Side-chain swaps in a minibinder against a Ktedonobacterales HTH protein

The starting design was a helical minibinder of 89 residues that laid its first and third helices against an HTH crp-type domain-containing protein from Ktedonobacterales. All structures and binding changes described here were computed from predicted interfaces, and none was measured.

The target sequence, possibly one domain of the protein: MANDTKEWLTQEEVANDMGVDVDKVRALVNALSRAGVVKTQRNPLDQRYVLIHKDSVSTIRNALGIAS

The starting binder: QQQQDDEEDELIEALEEEIDMFEEFARAGPEDRERVMDRQFPGVSRERLRRFLRLMRFLYRAHARRNPDSPQVRLFREFLDLFREKYFS

In silico complex, binder last:
């Protein structure tokens, strides 16, 4: 199944996984990155875009759980 | 849909506000930290205070997972402990 070994995810992939708007993921990831609790890098093929490390996905999911 | 969007927006705003407050706390000297805490939360509702406590615990656990012995994690623990003592004891 498609993305299990992928180390770096796009914000759209994370948004699809979690069922939320990509604009919300972008804002949340910006805040969590500012807090130093998620690992990101700019996409080496297109530096306009920020990728999320797979190990940070649970942090993002847990943060969204606080909103519910 | 509108309700979920509003809740997500409120979470993001609360998270940004909490980060701003922690940064001010971290810049203060140890003798000023209680005073800085007093200025940050005047007159807020009990429900908003509980949300901040949940966010503080979440951020502390996330920091501790990455860097358990860092000075930043210890300072965030102090921030969380002082907030809890001030508003929930």
């Amino acid at each position: 199944m498609a993305n299990d070994t992928k180390e770096w995810l796009t914000q759209e992939e994370v948004a699809n996984d979690m069922g939320v708007d990509v604009d919300k993921v972008r804002a949340l990831v910006n805040a969590l990155s500012r807090a130093g609790v998620v690992k990101t890098q700019r996409n080496p093929l297109d530096q306009r875009y920020v990728l999320i490390h797979k190990d940070s996905v649970s942090t993002i999911r847990n943060a969204l759980g606080i909103a519910s | 849909q509108q309700q979920q969007d509003d809740e997500e927006d409120e979470l993001i705003e609360a998270l940004e506000e909490e980060i701003d407050m922690f940064e001010e706390f971290a810049r203060a000297g140890p003798e000023d930290r209680e005073r800085v805490m007093d200025r940050q939360f005047p007159g807020v509702s009990r429900e908003r205070l509980r949300r901040f406590l949940r966010l503080m615990r979440f951020l502390y656990r996330a920091h501790a997972r990455r860097n358990p012995d860092s000075p930043q994690v210890r300072l965030f623990r102090e921030f969380l402990d002082l907030f809890r003592e001030k508003y929930f004891s």

Along binder helix 1, L11 lay against target L64, I66 and A67, I12 against target A27 and L28, L15 against target A31 and L32, and I19 against target A31, R34 and A35. Acidic residues flanked this hydrophobic stripe. At one end, binder E8 rested on target V20 and K24, and binder D9 formed a salt bridge with that lysine. At the other, binder D20 and E23 both paired with target R34. From helix 3, L55 and F58 met target I66, with F58 also covering target T59, N62 and A63. Binder L59, A62, H63 and R66 gathered around target V37.

The first variant, E8Q with I12V, was predicted to bind more tightly. Binder Q8 still rested on target V20 and K24, and V12 on target A27 and L28, while binder L11 gained a contact with target L28. The smaller valine may have let the helix settle more comfortably, though the effect cannot be separated from the loss of charge at position 8. This variant became the baseline.

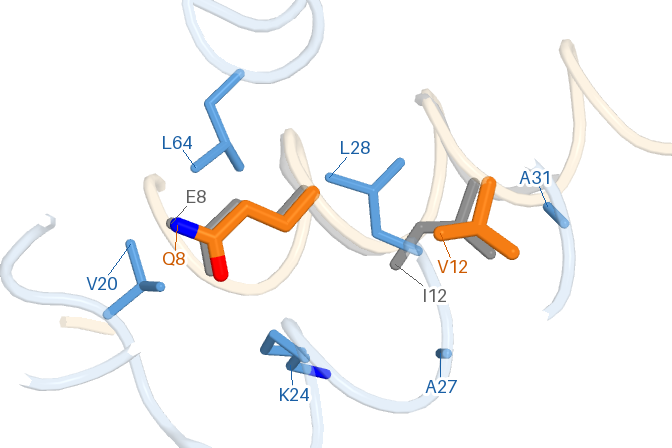
Binder swaps I12V and E8Q near target V20, K24, A27 and L28, with old side chains in gray, new ones in orange and target residues in blue. Here and below, any dashes link polar atoms that lie close in one sampled model; a bond that most other predictions lack is treated as absent in the text.

Pairing E16G with I19M greatly reduced predicted binding. Methionine met target R34 and A35 as isoleucine had, and position 16 only grazed the target before and after. Further along, binder L11 lost target L28 and I66, and Q8 shifted from target V20 to L64. Glycine is a poor helix former and may have loosened helix 1, but the methionine could also have contributed.

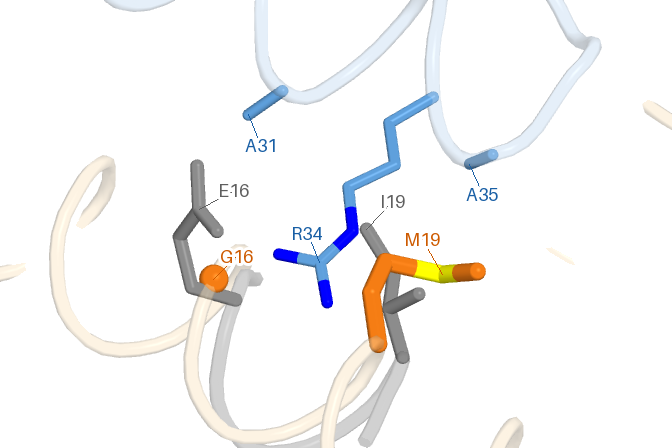
Binder swaps I19M and E16G beside target A31, R34 and A35.

The combination of E7D and E16S was strongly disfavored by the calculation. Binder E7 had only brushed target A67 and S68, and D7 still brushed the alanine. S16, like the glutamate, made glancing contact with target A31 and R34. These contacts do not explain the result, but both new residues favor a helix less than glutamate does, which suggests a cost in helix stability.

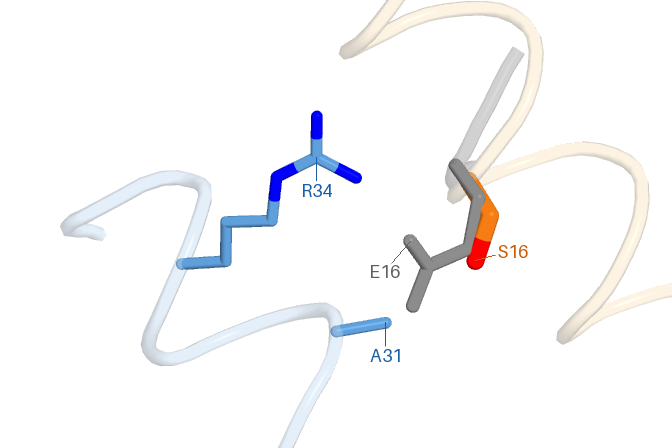
Binder swap E16S with target A31 and R34.

With R51L, R66V and Q72K, the design became a better predicted binder. Binder K72, on helix 4, formed a hydrogen bond to the backbone of target A35, where glutamine had made no lasting contact, and L51 came just within reach of target I66. V66 gave up the arginine's hydrogen bond to the backbone of target G36 and most of its contact with target V37, and binder L11 lost target L28. Lysine suits the exposed carbonyls at the end of a target helix, so K72 plausibly helped, although no swap was tested alone. All three were carried into the new baseline.

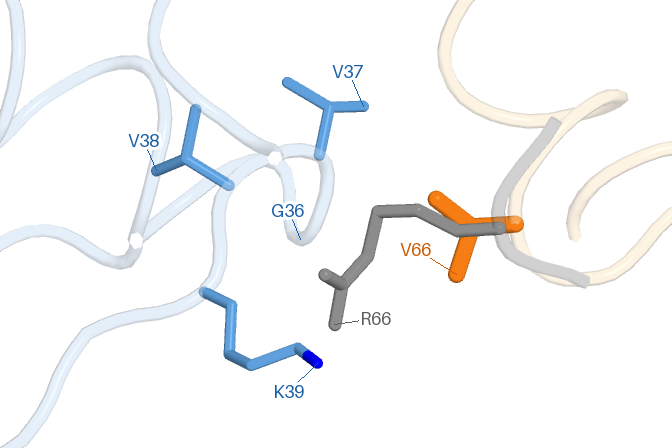
Binder swap R66V beside target G36, V37, V38 and K39.

A variant carrying L11T and I19M was predicted to bind more weakly. Where leucine had sat against target I66 and A67, the shorter, more polar threonine only skimmed the surface, probably leaving that hydrophobic patch less well covered. M19 kept target R34 and A35. Binder D5 and Q8 gained polar bonds to target K24, but F58 lost its baseline contact with target L32, and K72 lost its bond to target A35.

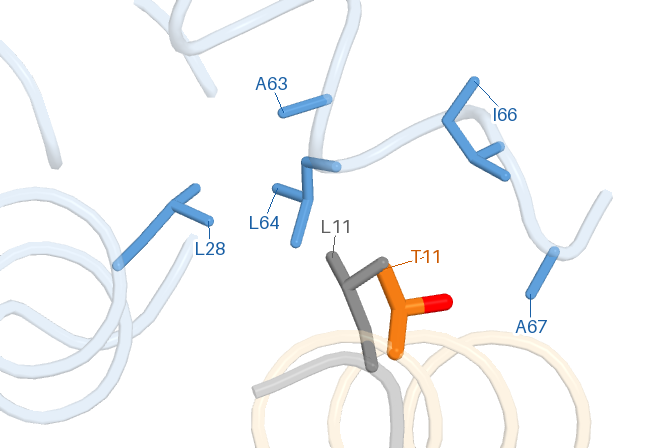
Binder swap L11T among target L28, A63, L64, I66 and A67.

Making L11T, L15F and I19M together also reduced predicted binding relative to the baseline. Binder L15 had touched target A31 and L32, whereas phenylalanine left the alanine and spread across target L28, L32, A63 and I66. T11 held target A67, M19 added target A31, and the K72 hydrogen bond moved to the backbone of target R34. Binder F58 again lost target L32. The new ring reached surface that F58 already used, so its extra contacts may have added little.

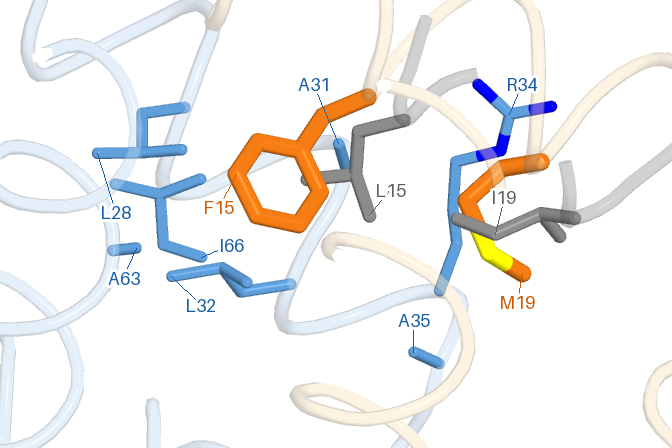
Binder swaps L15F and I19M with target L28, A31, L32, R34, A35, A63 and I66.

The swaps E16G, M56I and N67I gave a poorer predicted binder. Binder positions 56 and 67 had no persistent target contact in either form, and G16 kept only a faint touch on target R34. The contacts offer little explanation, but the result again fitted a need for a good helix former at position 16.

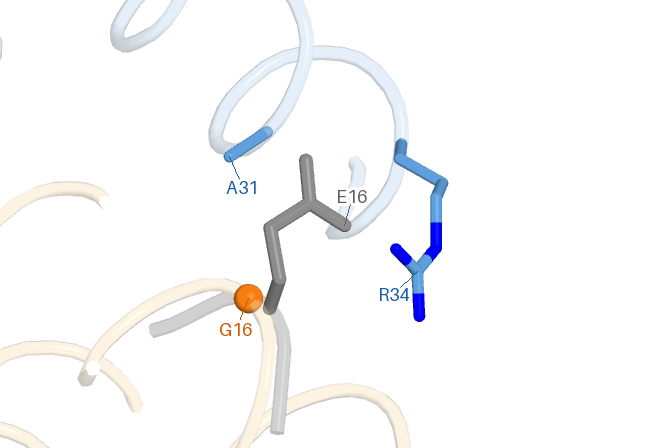
Binder swap E16G near target A31 and R34.

When L15F and I19M were combined with L55A, predicted binding was sharply reduced. Alanine could scarcely reach target I66, which binder L55 had covered. F15 traded target A31 and L32 for L28, A63 and I66, while binder F58 lost target L32 and L59 lost target V37. Several new contacts, including a hydrogen bond from the backbone of M19 to target R34, apparently could not make up for the looser fit of helix 3.

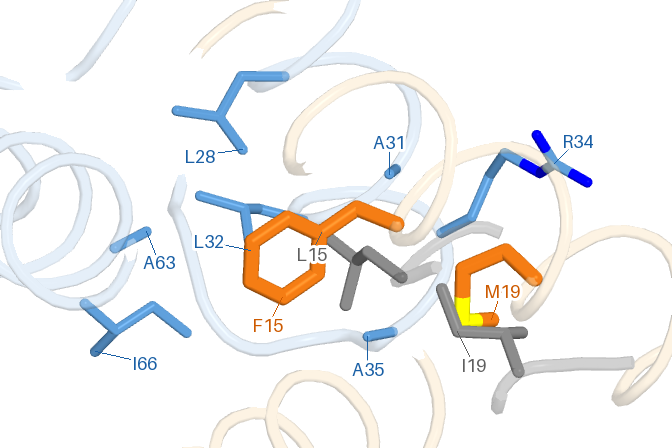
Binder swaps L15F and I19M against target L28, A31, L32, R34, A35, A63 and I66.

On their own, L15F and I19M were predicted to bind much more weakly than the baseline, so a large loss did not require L55A. F15 left target A31 and lay on target L28, L32 and A63, and M19 kept the isoleucine's partners. Binder F58 lost target L32, and D5 came off target K24. Both swaps may fit the target helix less well than the originals. The penalty had been milder with L11T present, for reasons the contacts leave unclear.

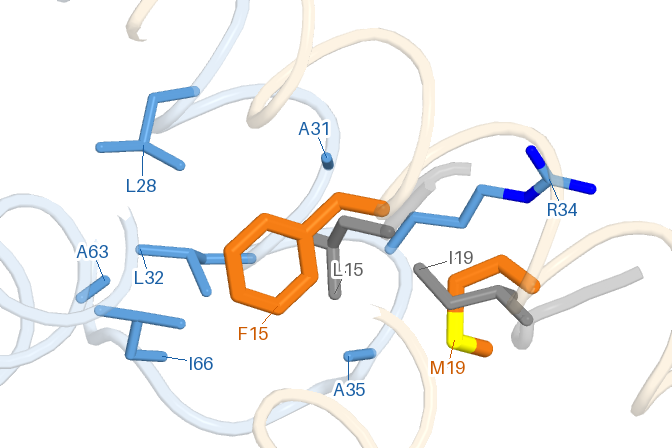
The binder's L15F and I19M pair, with target L28, A31, L32, R34, A35 and A63.

L15F alongside M37V was disfavored by the calculation. Binder position 37 made no stable contact with the target either way, making the phenylalanine the likelier cause. It again spread over target L28, L32, A63 and I66 while binder F58 lost target L32, as might happen if the two rings competed for room.

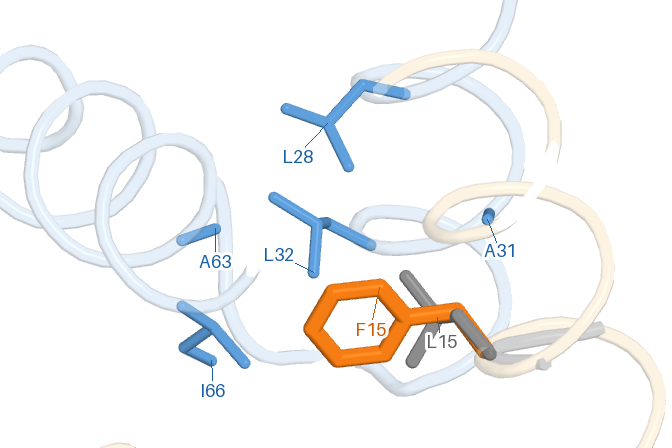
Binder swap L15F among target L28, A31, L32, A63 and I66.

Introducing E7L and E16K left predicted binding essentially unchanged, and the baseline was kept. L7 made firmer contact with target A67, while K16 only grazed target A27, A31 and R34. Binder D5 formed a salt bridge with target K24, and binder R65 bonded to the backbone of target D55. Lysine reverses the charge at position 16 but is comfortable in a helix, suggesting that helix preference mattered more there than charge.

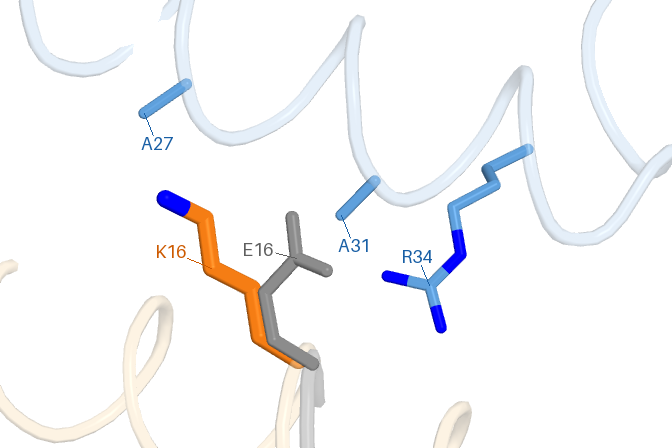
Binder swap E16K near target A27, A31 and R34.

The variant with D9W and E23Y was a far poorer predicted binder. In the baseline, D9 had paired with target K24 and E23 with target R34, and neither aromatic replacement can form a salt bridge. The variant could not be placed reliably on the target, so its contacts are unknown. Removing a charge pair from each end of helix 1 is a plausible cause.

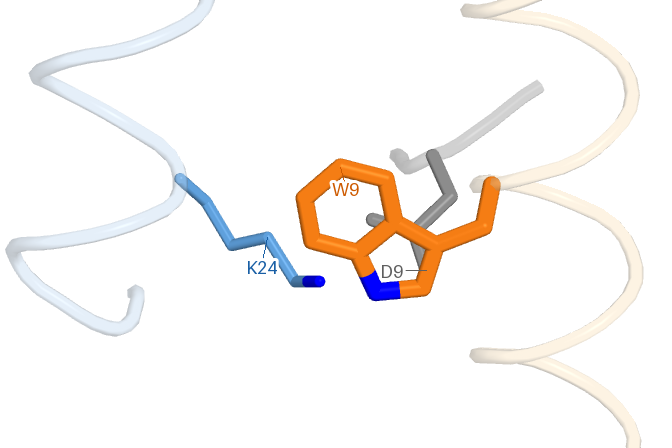
Binder swap D9W near target K24, with the variant laid onto the baseline's pose.

Together, Q4T, L11I and D20Y greatly reduced predicted binding. Tyrosine replaced the salt bridge to target R34 with a marginal contact, I11 met target L64 and A67 instead of I66 and A67, and T4 lost a light touch on target G19 and V20. Binder F58 and L59 also lost target L32 and V37, respectively. The missing charge and the altered branching at position 11 could both have mattered.

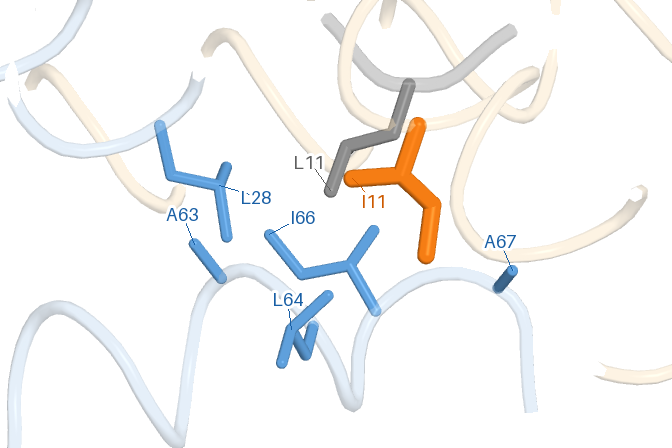
Binder swap L11I with target L28, A63, L64, I66 and A67.

Q4Y, L11Q and A62F were strongly disfavored as a set. Y4 found no lasting partner, and Q11 kept target A67 but lost target I66. F62 stayed on target V37, as alanine had. Binder L51 and L59 picked up target A67 and A35, respectively, while D5 lost target K24 and F58 lost target L32. A polar amide probably suited the hydrophobic patch poorly, and the bulk at position 62 may have shifted helix 3.

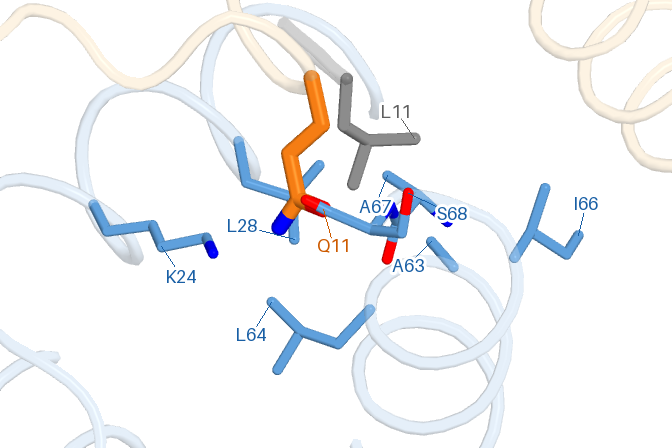
Binder swap L11Q beside target L28, A63, L64, I66 and A67.

A design with L15P and F58H was predicted to bind far more weakly. Its position on the target was too uncertain to assign contacts. Both original side chains had touched target L32. Proline would be expected to disrupt helix 1, and histidine offers a smaller, more polar ring to the surface that F58 had covered.

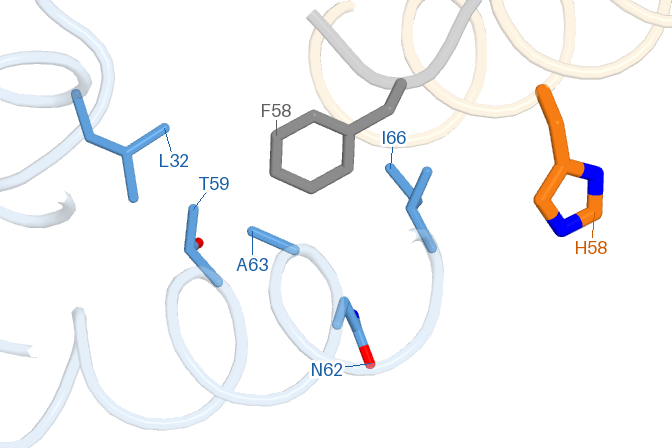
Binder swap F58H with target L32, T59, N62, A63 and I66, the variant superimposed on the baseline's pose.

For D5R, R54F and F58M, predicted binding was again much reduced, and no dependable bound arrangement emerged. In the baseline, D5 had rested on target K24, and both R54 and F58 on target I66. Arginine may have been repelled by the target lysine, and methionine lacks the broad, flat face of phenylalanine, but the three effects cannot be separated.

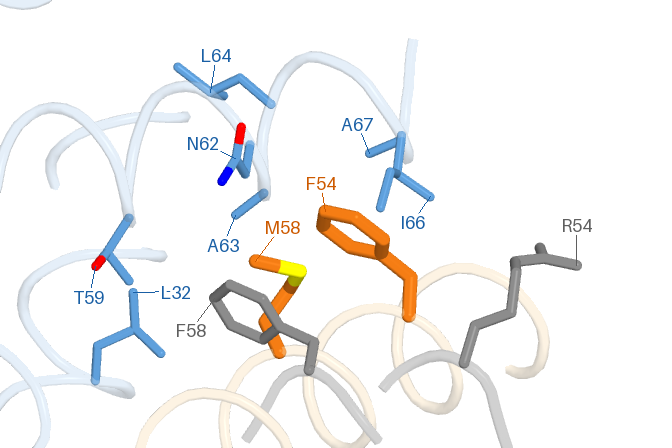
Binder swaps F58M and R54F with target L32, T59, N62, A63 and I66.

The best design overall was the fourth variant, carrying E8Q, I12V, R51L, R66V and Q72K. It was predicted to bind much more tightly than the starting design, with a confidently modelled interface.

Its sequence: QQQQDDEQDELVEALEEEIDMFEEFARAGPEDRERVMDRQFPGVSRERLRLFLRLMRFLYRAHARVNPDSPKVRLFREFLDLFREKYFS

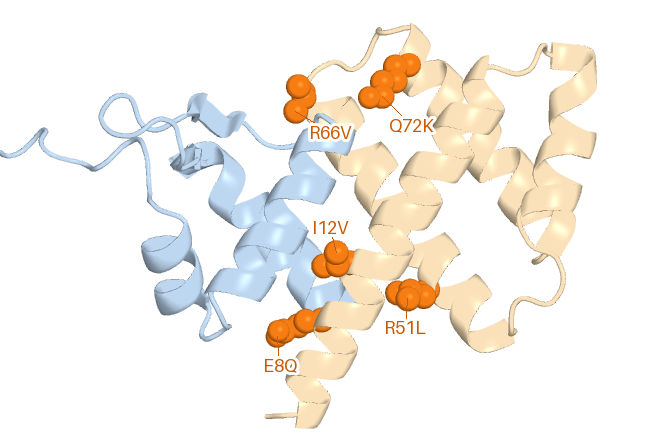
The whole final complex, with the target in pale blue, the binder in pale orange and side chains that differ from the start as orange spheres.

Against this target, the predictions favored an aliphatic stripe on binder helix 1: L11 on target I66 and A67, V12 on target A27 and L28, L15 on target A31 and L32, and I19 on target R34 and A35. They favored keeping acids at its ends, with D9 for target K24 and D20 and E23 for target R34. On helix 3, the preferred arrangement had the aromatic F58 spanning target L32, T59, N62, A63 and I66, with R54 and L55 beside target I66, and L59, a small A62 and H63 around target V37. Neutral Q8 near target K24 and K72 at the backbone of target A35 each belonged to a favored set of swaps.

Because swaps always came in groups, the cautions are firmest where they recurred: the predictions argued against replacing binder L11 or F58, phenylalanine at 15, methionine at 19, and weak helix formers at 16. Variants with proline in helix 1, or with aromatics in place of the salt-bridging acids, were also disfavored.